# Editing a minibinder against dihydrofolate reductase

The target was dihydrofolate reductase from Lachnospiraceae.

Target sequence: MKAIVAVDNNWAIGYGGNLLISIPADHKMFRNETKNKVVILGRKTLSTFPNSLPLDQRVNIILSANPDYTVKSTSTGTAIMARSVDEVLKIASEYDTNDVYVIGGTSVYTQLLPYVDTCIVTKVDREFTADAYFPNLEKDPEWELAEESDEQYYFDNCYTFQRWVRR

Starting binder sequence: MKISEMTRDEIYELALDKLGMSFGINKDLDEDFEKQKKKIKKLDKEDLEFYLYMLNKYAKQEEKSNSKQAKVALKYINKYKKEVEKLLK

Co-folded model of the target and the binder:
Amino acid sequence: MKAIVAVDNNWAIGYGGNLLISIPADHKMFRNETKNKVVILGRKTLSTFPNSLPLDQRVNIILSANPDYTVKSTSTGTAIMARSVDEVLKIASEYDTNDVYVIGGTSVYTQLLPYVDTCIVTKVDREFTADAYFPNLEKDPEWELAEESDEQYYFDNCYTFQRWVRR
Amino acid sequence: MKISEMTRDEIYELALDKLGMSFGINKDLDEDFEKQKKKIKKLDKEDLEFYLYMLNKYAKQEEKSNSKQAKVALKYINKYKKEVEKLLK
């Protein structure tokens, strides 16, 4: 399965329960990569979506150990509750592993990274104030940078799209 | 359509695909602004109001930082907002 994440120079992903930066082209890449596929996310990440709705035209596997927390499917987006990593993996096994994306937050990334073979990383050349992080793949000998896009711009923010794979 | 009922995809499809909100992508930010200004002039009132909503959202994220990049982004976002607000008068 894959992970998809936007990070700064320190592999930060958030501050105070919010994303660090919203870049239009990154949202477009994210939508194109995951549309009609499967996404795995936690409660905090879902709460950052407009109106706390699951993503359209995706199967949304929501990982939460809280049995009282539930998410309803919409007419266009499926929501499936999972109460453990083992449940996530069981549900995800019904789909092509290349169509399954971990989309956050920090806890979900950390718990599922052992099962991930590819990370799609938007690397923003900036340092933000942050309290949430993705594991630094540059310091992990199990991971190597396989592809990197040309430099992209958003108001003097320089960023690239990267694909990381296990060695 | 009401923003309060829109999904993430509906918001970004409207912003990026329909309204063409692709700003800050050129190294020449003034050229980028002039191109976007031409698109803004073609929008009706409802689309201008949504455009302004999105500009306020982007401005808010940059206001959290004192970085050089945040200052540049706010400078241009405020130029876009001024053009939209002028057309909404």
């Amino acid at each position: 399965m894959k992970a998809i994440v936007a990070v700064d120079n320190n592999w930060a992903i958030g501050y105070g329960g919010n994303l660090l930066i919203s870049i239009p082209a990154d949202h477009k890449m994210f939508r194109n990569e995951t549309k009609n596929k499967v996404v795995i996310l936690g409660r905090k990440t879902l709460s950052t979506f407009p109106n706390s709705l699951p993503l359209d035209q995706r199967v949304n596997i929501i990982l939460s150990a809280n049995p009282d927390y539930t998410v309803k499917s919409t007419s266009t987006g499926t929501a499936i509750m999972a109460r453990s990593v083992d449940e996530v993996l069981k549900i995800a096994s019904e789909y092509d592993t290349n169509d399954v994306y971990v989309i956050g937050g920090t806890s979900v990334y950390t718990q599922l990274l052992p099962y991930v073979d590819t990370c799609i990383v938007t690397k923003v050349d900036r340092e933000f104030t942050a309290d949430a992080y993705f594991p630094n793949l540059e310091k992990d000998p199990e991971w190597e940078l396989a592809e990197e896009s040309d430099e992209q711009y958003y108001f003097d923010n320089c960023y690239t799209f990267q694909r990381w794979v296990r060695r | 359509m009401k923003i309060s009922e829109m999904t993430r995809d509906e918001i970004y499809e409207l912003a990026l695909d329909k309204l063409g909100m692709s700003f800050g992508i050129n190294k020449d930010l003034d050229e980028d602004f002039e191109k976007q200004k031409k698109k803004i002039k073609k929008l009706d009132k409802e689309d201008l109001e949504f455009y302004l909503y999105m500009l306020n959202k982007y401005a808010k994220q940059e206001e959290k930082s004192n970085s050089k990049q945040a200052k540049v982004a706010l400078k241009y976002i405020n130029k876009y907002k001024k053009e939209v607000e002028k057309l909404l008068k």

All structures and binding effects described here were predicted by computation, not measured.

## Y12R

Modeling suggested that, upon Y12R, the binder lost much of its affinity relative to the starting design, which served as the first template. In the binder's first helix, Y12 had rested against target H27 and hydrogen-bonded to target S22. The arginine design could not be placed reliably, so its contacts are unknown, but a flexible, charged chain may be a poor substitute for a flat ring here.

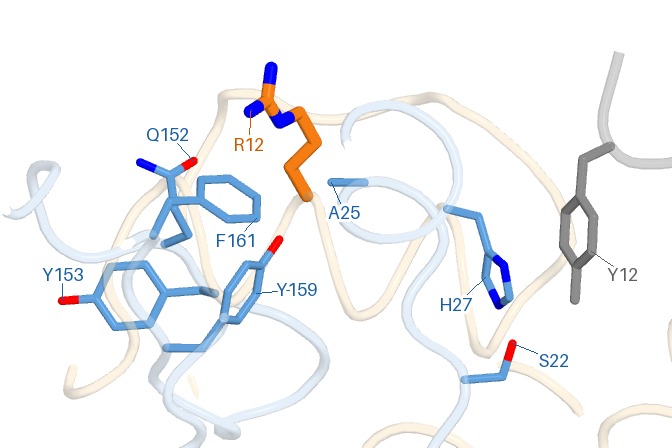
Y12R overlaid on the template's pose near target S22 and H27, with the old side chain gray, the new one orange and target residues blue. Only one of the repeated predictions is pictured each time, with dashes for its possible hydrogen bonds; a bond that most other predictions lack is treated as absent in the text.

## Q69D

For Q69D, predicted binding fell far below the template's. Q69, in the binder's fourth helix, had lain against target R126, D156 and N157. No trustworthy pose emerged for the variant. Aspartate is shorter and would bring a negative charge near target D156, and either could have hurt.

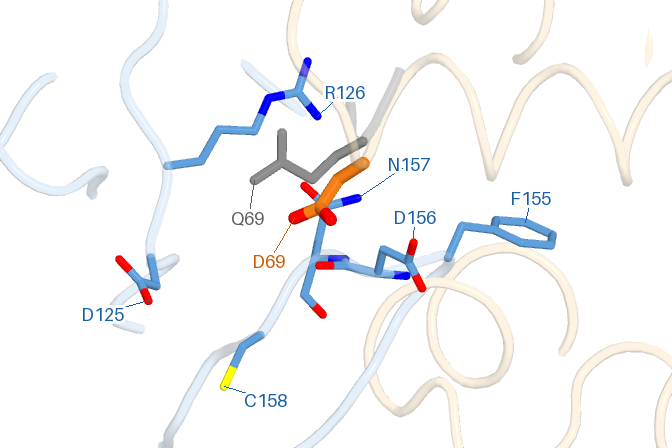
Q69D overlaid on the template's pose near target R126, D156 and N157.

## K27M

Under K27M, the modeled interface became much weaker. The binder's loop lysine had both packed against and hydrogen-bonded to target Y153. Methionine offers similar length without the amino group, so the polar tip may have mattered, though the variant's placement was too uncertain to confirm that.

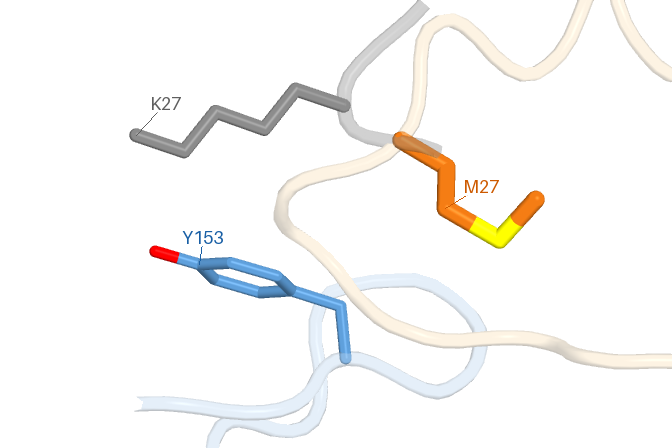
K27M overlaid on the template's pose beside target Y153.

## L29F

With L29F, the binder was predicted to retain about the same affinity. L29, in its second helix, had touched target F155, and phenylalanine reached both F155 and D156. Elsewhere, binder Y12 lost its hydrogen bond to target S22. The larger side chain brought no net benefit and was not kept.

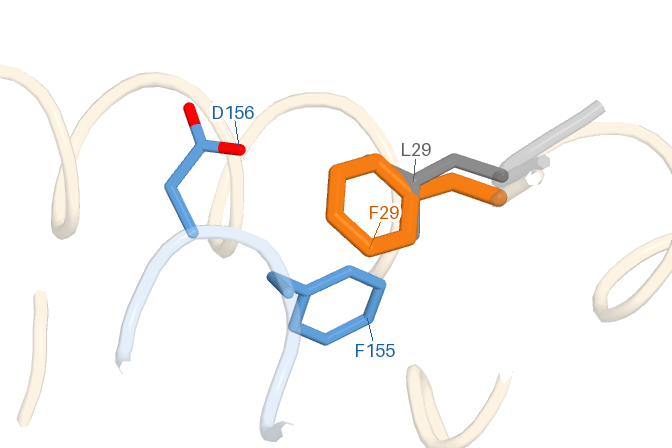
L29F beside target F155 and D156.

## D17W

The computed result for D17W was a large loss of binding. D17, in the binder's first helix, had formed a salt bridge with target R31, which a bulky, neutral tryptophan cannot replace. That is a plausible cause, although the design had no dependable pose to inspect.

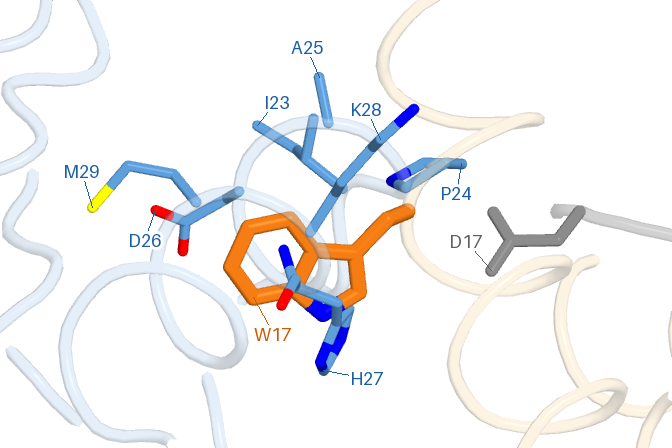
D17W overlaid on the template's pose near target P24, H27 and K28.

## I25Q

Under I25Q, the predicted interface became stronger, and this design became the template. The binder's loop isoleucine had only grazed target Y153, and glutamine made similarly faint contact with target A25 and Y153. A polar side chain may suit this fringe of the interface, but the contacts do not explain the gain.

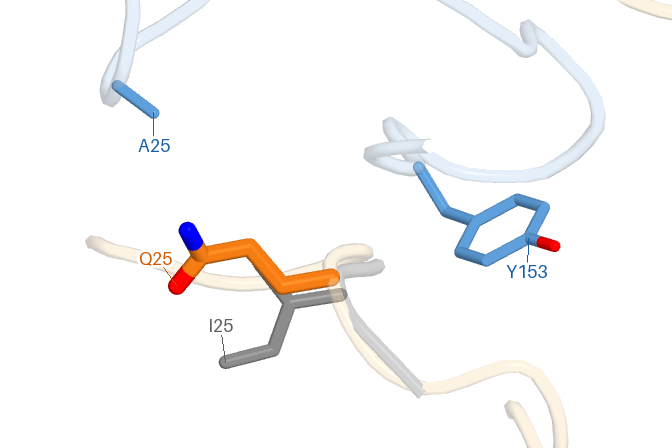
I25Q near target A25 and Y153.

## Q61R

Modeling indicated that Q61R cost the binder affinity. From the third helix, binder Q61 had packed against target I21 and S22 and hydrogen-bonded to the S22 backbone. Arginine still touched S22 but bonded to the backbone of target L19 and L20 instead, while binder Y58 lost contact with target S22. The longer side chain perhaps fitted this target loop less snugly, despite its new bonds.

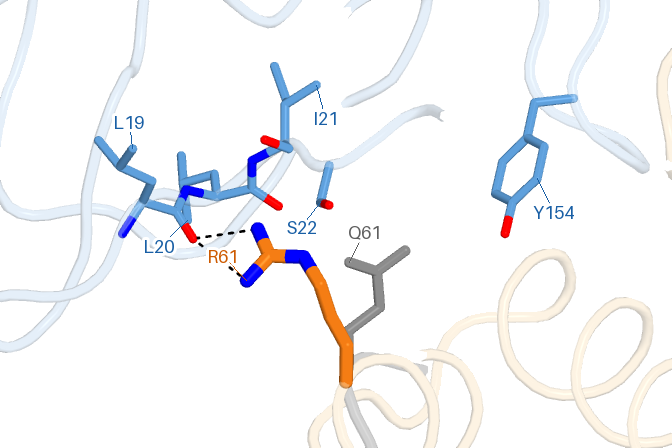
Q61R beside target L19, L20, I21 and S22.

## G24I

For G24I, predicted binding dropped sharply against the template. This loop glycine in the binder had made a backbone-to-backbone hydrogen bond with target F155. Glycine allows close approaches and backbone angles that branched isoleucine resists, which may explain the loss. How the variant would sit remained unclear.

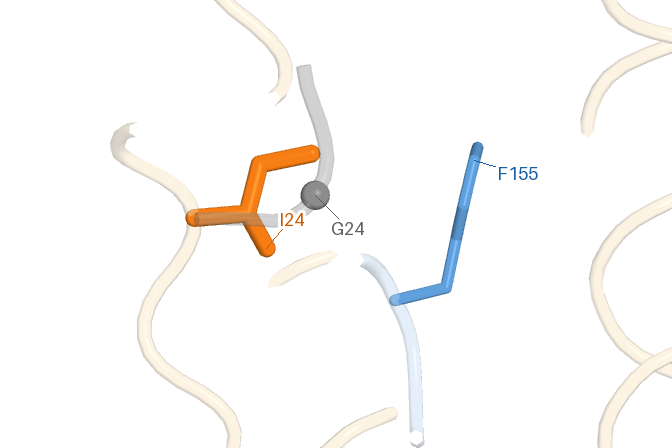
G24I beside target F155.

## D9K

Under D9K, the interface was predicted to become far weaker. D9, in the binder's first helix, had touched target R31 and D56 and formed a salt bridge with target R58. Its closeness to the like-charged D56 might make lysine look attractive, but reversing the charge would sacrifice the bridge and could repel both arginines. No reliable pose was available to check this.

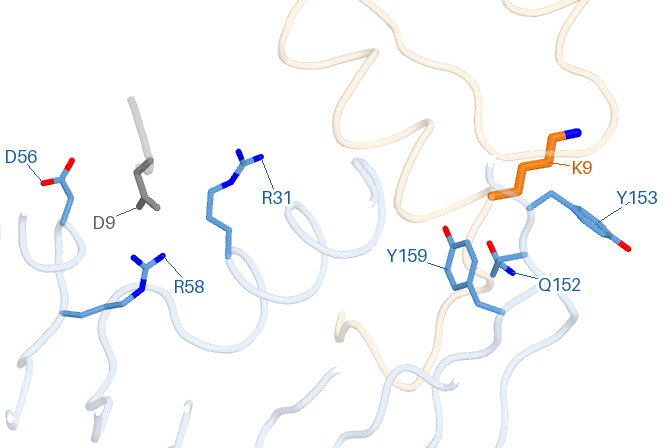
D9K overlaid on the template's pose near target R31, D56 and R58.

## R8W/K38E

Modeling suggested that, upon R8W/K38E, the binder gained a great deal of affinity, and both edits joined I25Q in the template. In the first helix, binder R8 had hydrogen-bonded to target H27 and lain against target F30, F49, P50 and L55. Tryptophan kept those nonpolar neighbors and also packed against target H27 and R31. A broad aromatic ring plausibly suits this greasy patch better than a charged group.

Elsewhere, binder D9 and Q61 gained hydrogen bonds to the backbone of target D56 and L19, respectively. Target K28 gained contact with binder L16 but lost a salt bridge to binder D17. Position 38, in the binder's second helix, made no lasting target contact before or after. R8W is therefore the likelier contributor, but neither edit was tried alone.

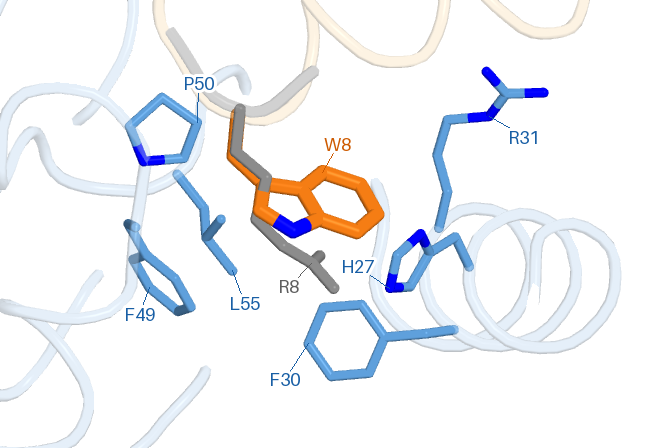
R8W among target H27, F30, R31, F49, P50 and L55.

## I3Y/V72Y

For I3Y/V72Y, the result was a large predicted loss of binding. Binder loop residue I3 had made a backbone hydrogen bond to target N51, whereas tyrosine held no stable contact. In the fourth helix, binder Y72 touched target D156 as valine had.

Other contacts shifted too: binder F23 traded target F155 for P24, binder Y58 and E62 picked up target Y154, and binder T7 and E13 stopped packing against target L53 and R31, respectively. The added bulk may have nudged the binder out of position, though the blame cannot be assigned to either edit.

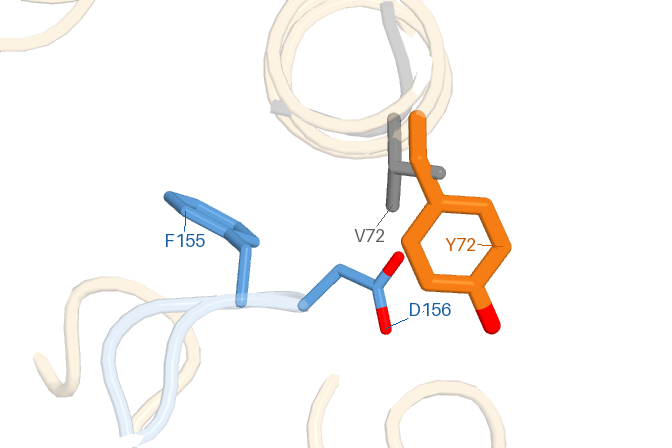
V72Y near target F155 and D156.

## E13Q

Under E13Q, the computed interface weakened greatly. E13, in the binder's first helix, had touched target R31 and formed a salt bridge with target K35. Glutamine stayed against R31 and hydrogen-bonded to it, but the bridge was gone. Binder D9 gained a salt bridge to R31, while binder W8 lost contact with that arginine and binder T7 and D9 lost their hydrogen bonds to target D56. Removing one charge seems to have unsettled the surrounding network.

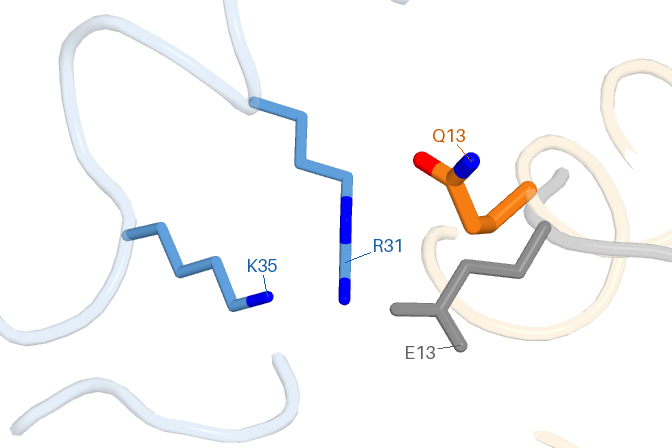
E13Q beside target R31 and K35.

## S22D

With S22D, the binder was predicted to gain affinity, and the edit was carried into the template. The binder's loop serine had only brushed target P24 and K28, and aspartate made no persistent contact. Binder Y58 and I77 also lost their packing against target P24 and F155, respectively. Longer-range attraction to target K28 is conceivable, but the contacts leave the improvement unexplained.

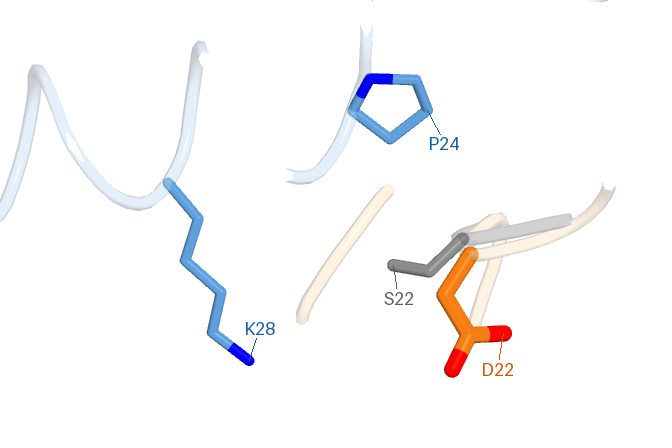
Binder edit S22D near target P24 and K28.

## D9I/K27V

Predicted binding for D9I/K27V fell below the template's. In the first helix, binder I9 packed against target R31, L55, D56 and R58, but gave up aspartate's salt bridge to R58 and hydrogen bond to the D56 backbone. In the loop, binder V27 scarcely reached target Y153, where lysine had rested. Binder W8 also lost target F49, and binder Q61 traded a bond to target L20 for bonds to target S22.

The loss was consistent with D9K and K27M in suggesting that the original charged residues suited both positions, although this design could not separate the two effects.

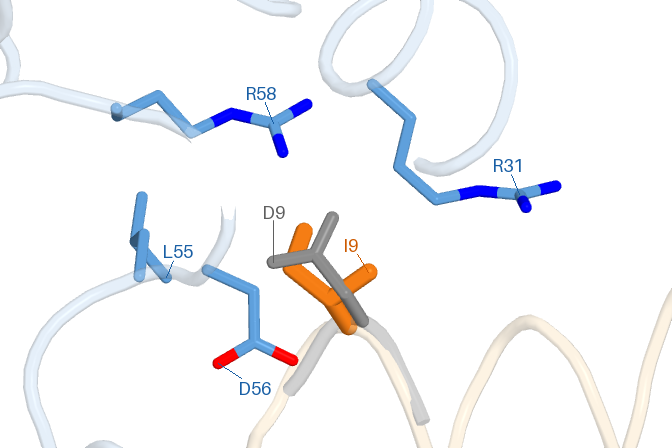
D9I among target R31, L55, D56 and R58.

## Y76M

Under Y76M, the modeled interface became neither clearly stronger nor weaker, and the template stayed unchanged. In the binder's fourth helix, methionine leaned on target F155 as tyrosine had, suggesting that this contact does not require a ring. Binder Y58, Q61 and I77 gained packing against target P24, L20 and F155, respectively, with no net benefit.

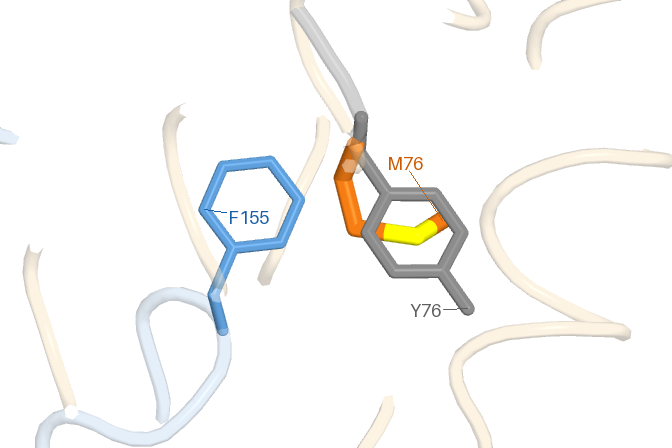
Y76M beside target F155.

## The final design

The best design overall carried R8W/S22D/I25Q/K38E. It was predicted to bind far better than the starting design, with a confidently modeled interface.

Final binder sequence: MKISEMTWDEIYELALDKLGMDFGQNKDLDEDFEKQKEKIKKLDKEDLEFYLYMLNKYAKQEEKSNSKQAKVALKYINKYKKEVEKLLK

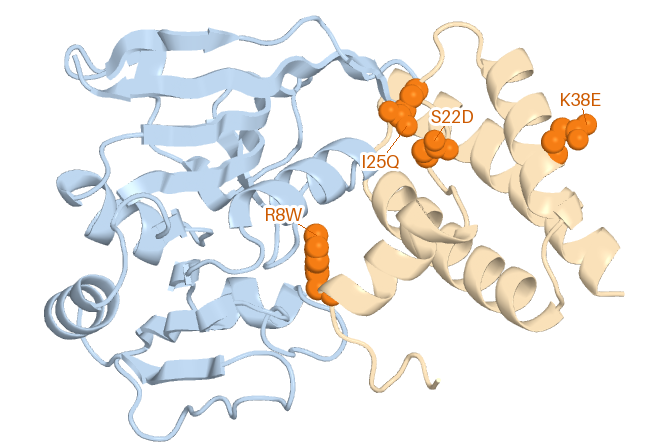
The final complex, with the target pale blue, the binder pale orange and the side chains changed by R8W/S22D/I25Q/K38E shown as orange spheres.

## What this target wants from a binder

Along the binder's first helix, the predictions favor aromatic packing supported by acidic side chains. Binder W8, introduced alongside K38E, covered the patch around target F30, F49, P50 and L55, while binder Y12 lay against target H27. Binder D9, E13 and D17 were best left negative, near the target's basic R58, K35 and R31.

Around target Y153 to N157, the predictions favor a binder with glycine at 24, lysine at 27 and glutamine at 69. Target F155 was surrounded by nonpolar contacts from binder F23, L29, A73 and Y76, with phenylalanine tolerated at 29 and methionine at 76. Binder position 61 did better with glutamine than arginine against the target's L19 to S22 loop. At the fringe, binder D22 and Q25 were preferred despite little direct contact.

The predictions argue against removing or reversing the negative charges at binder positions 9, 13 and 17, placing arginine at 12 or aspartate at 69, giving position 24 a bulky side chain, or putting tyrosines at both 3 and 72. Extra contacts alone were a poor guide to stronger predicted binding.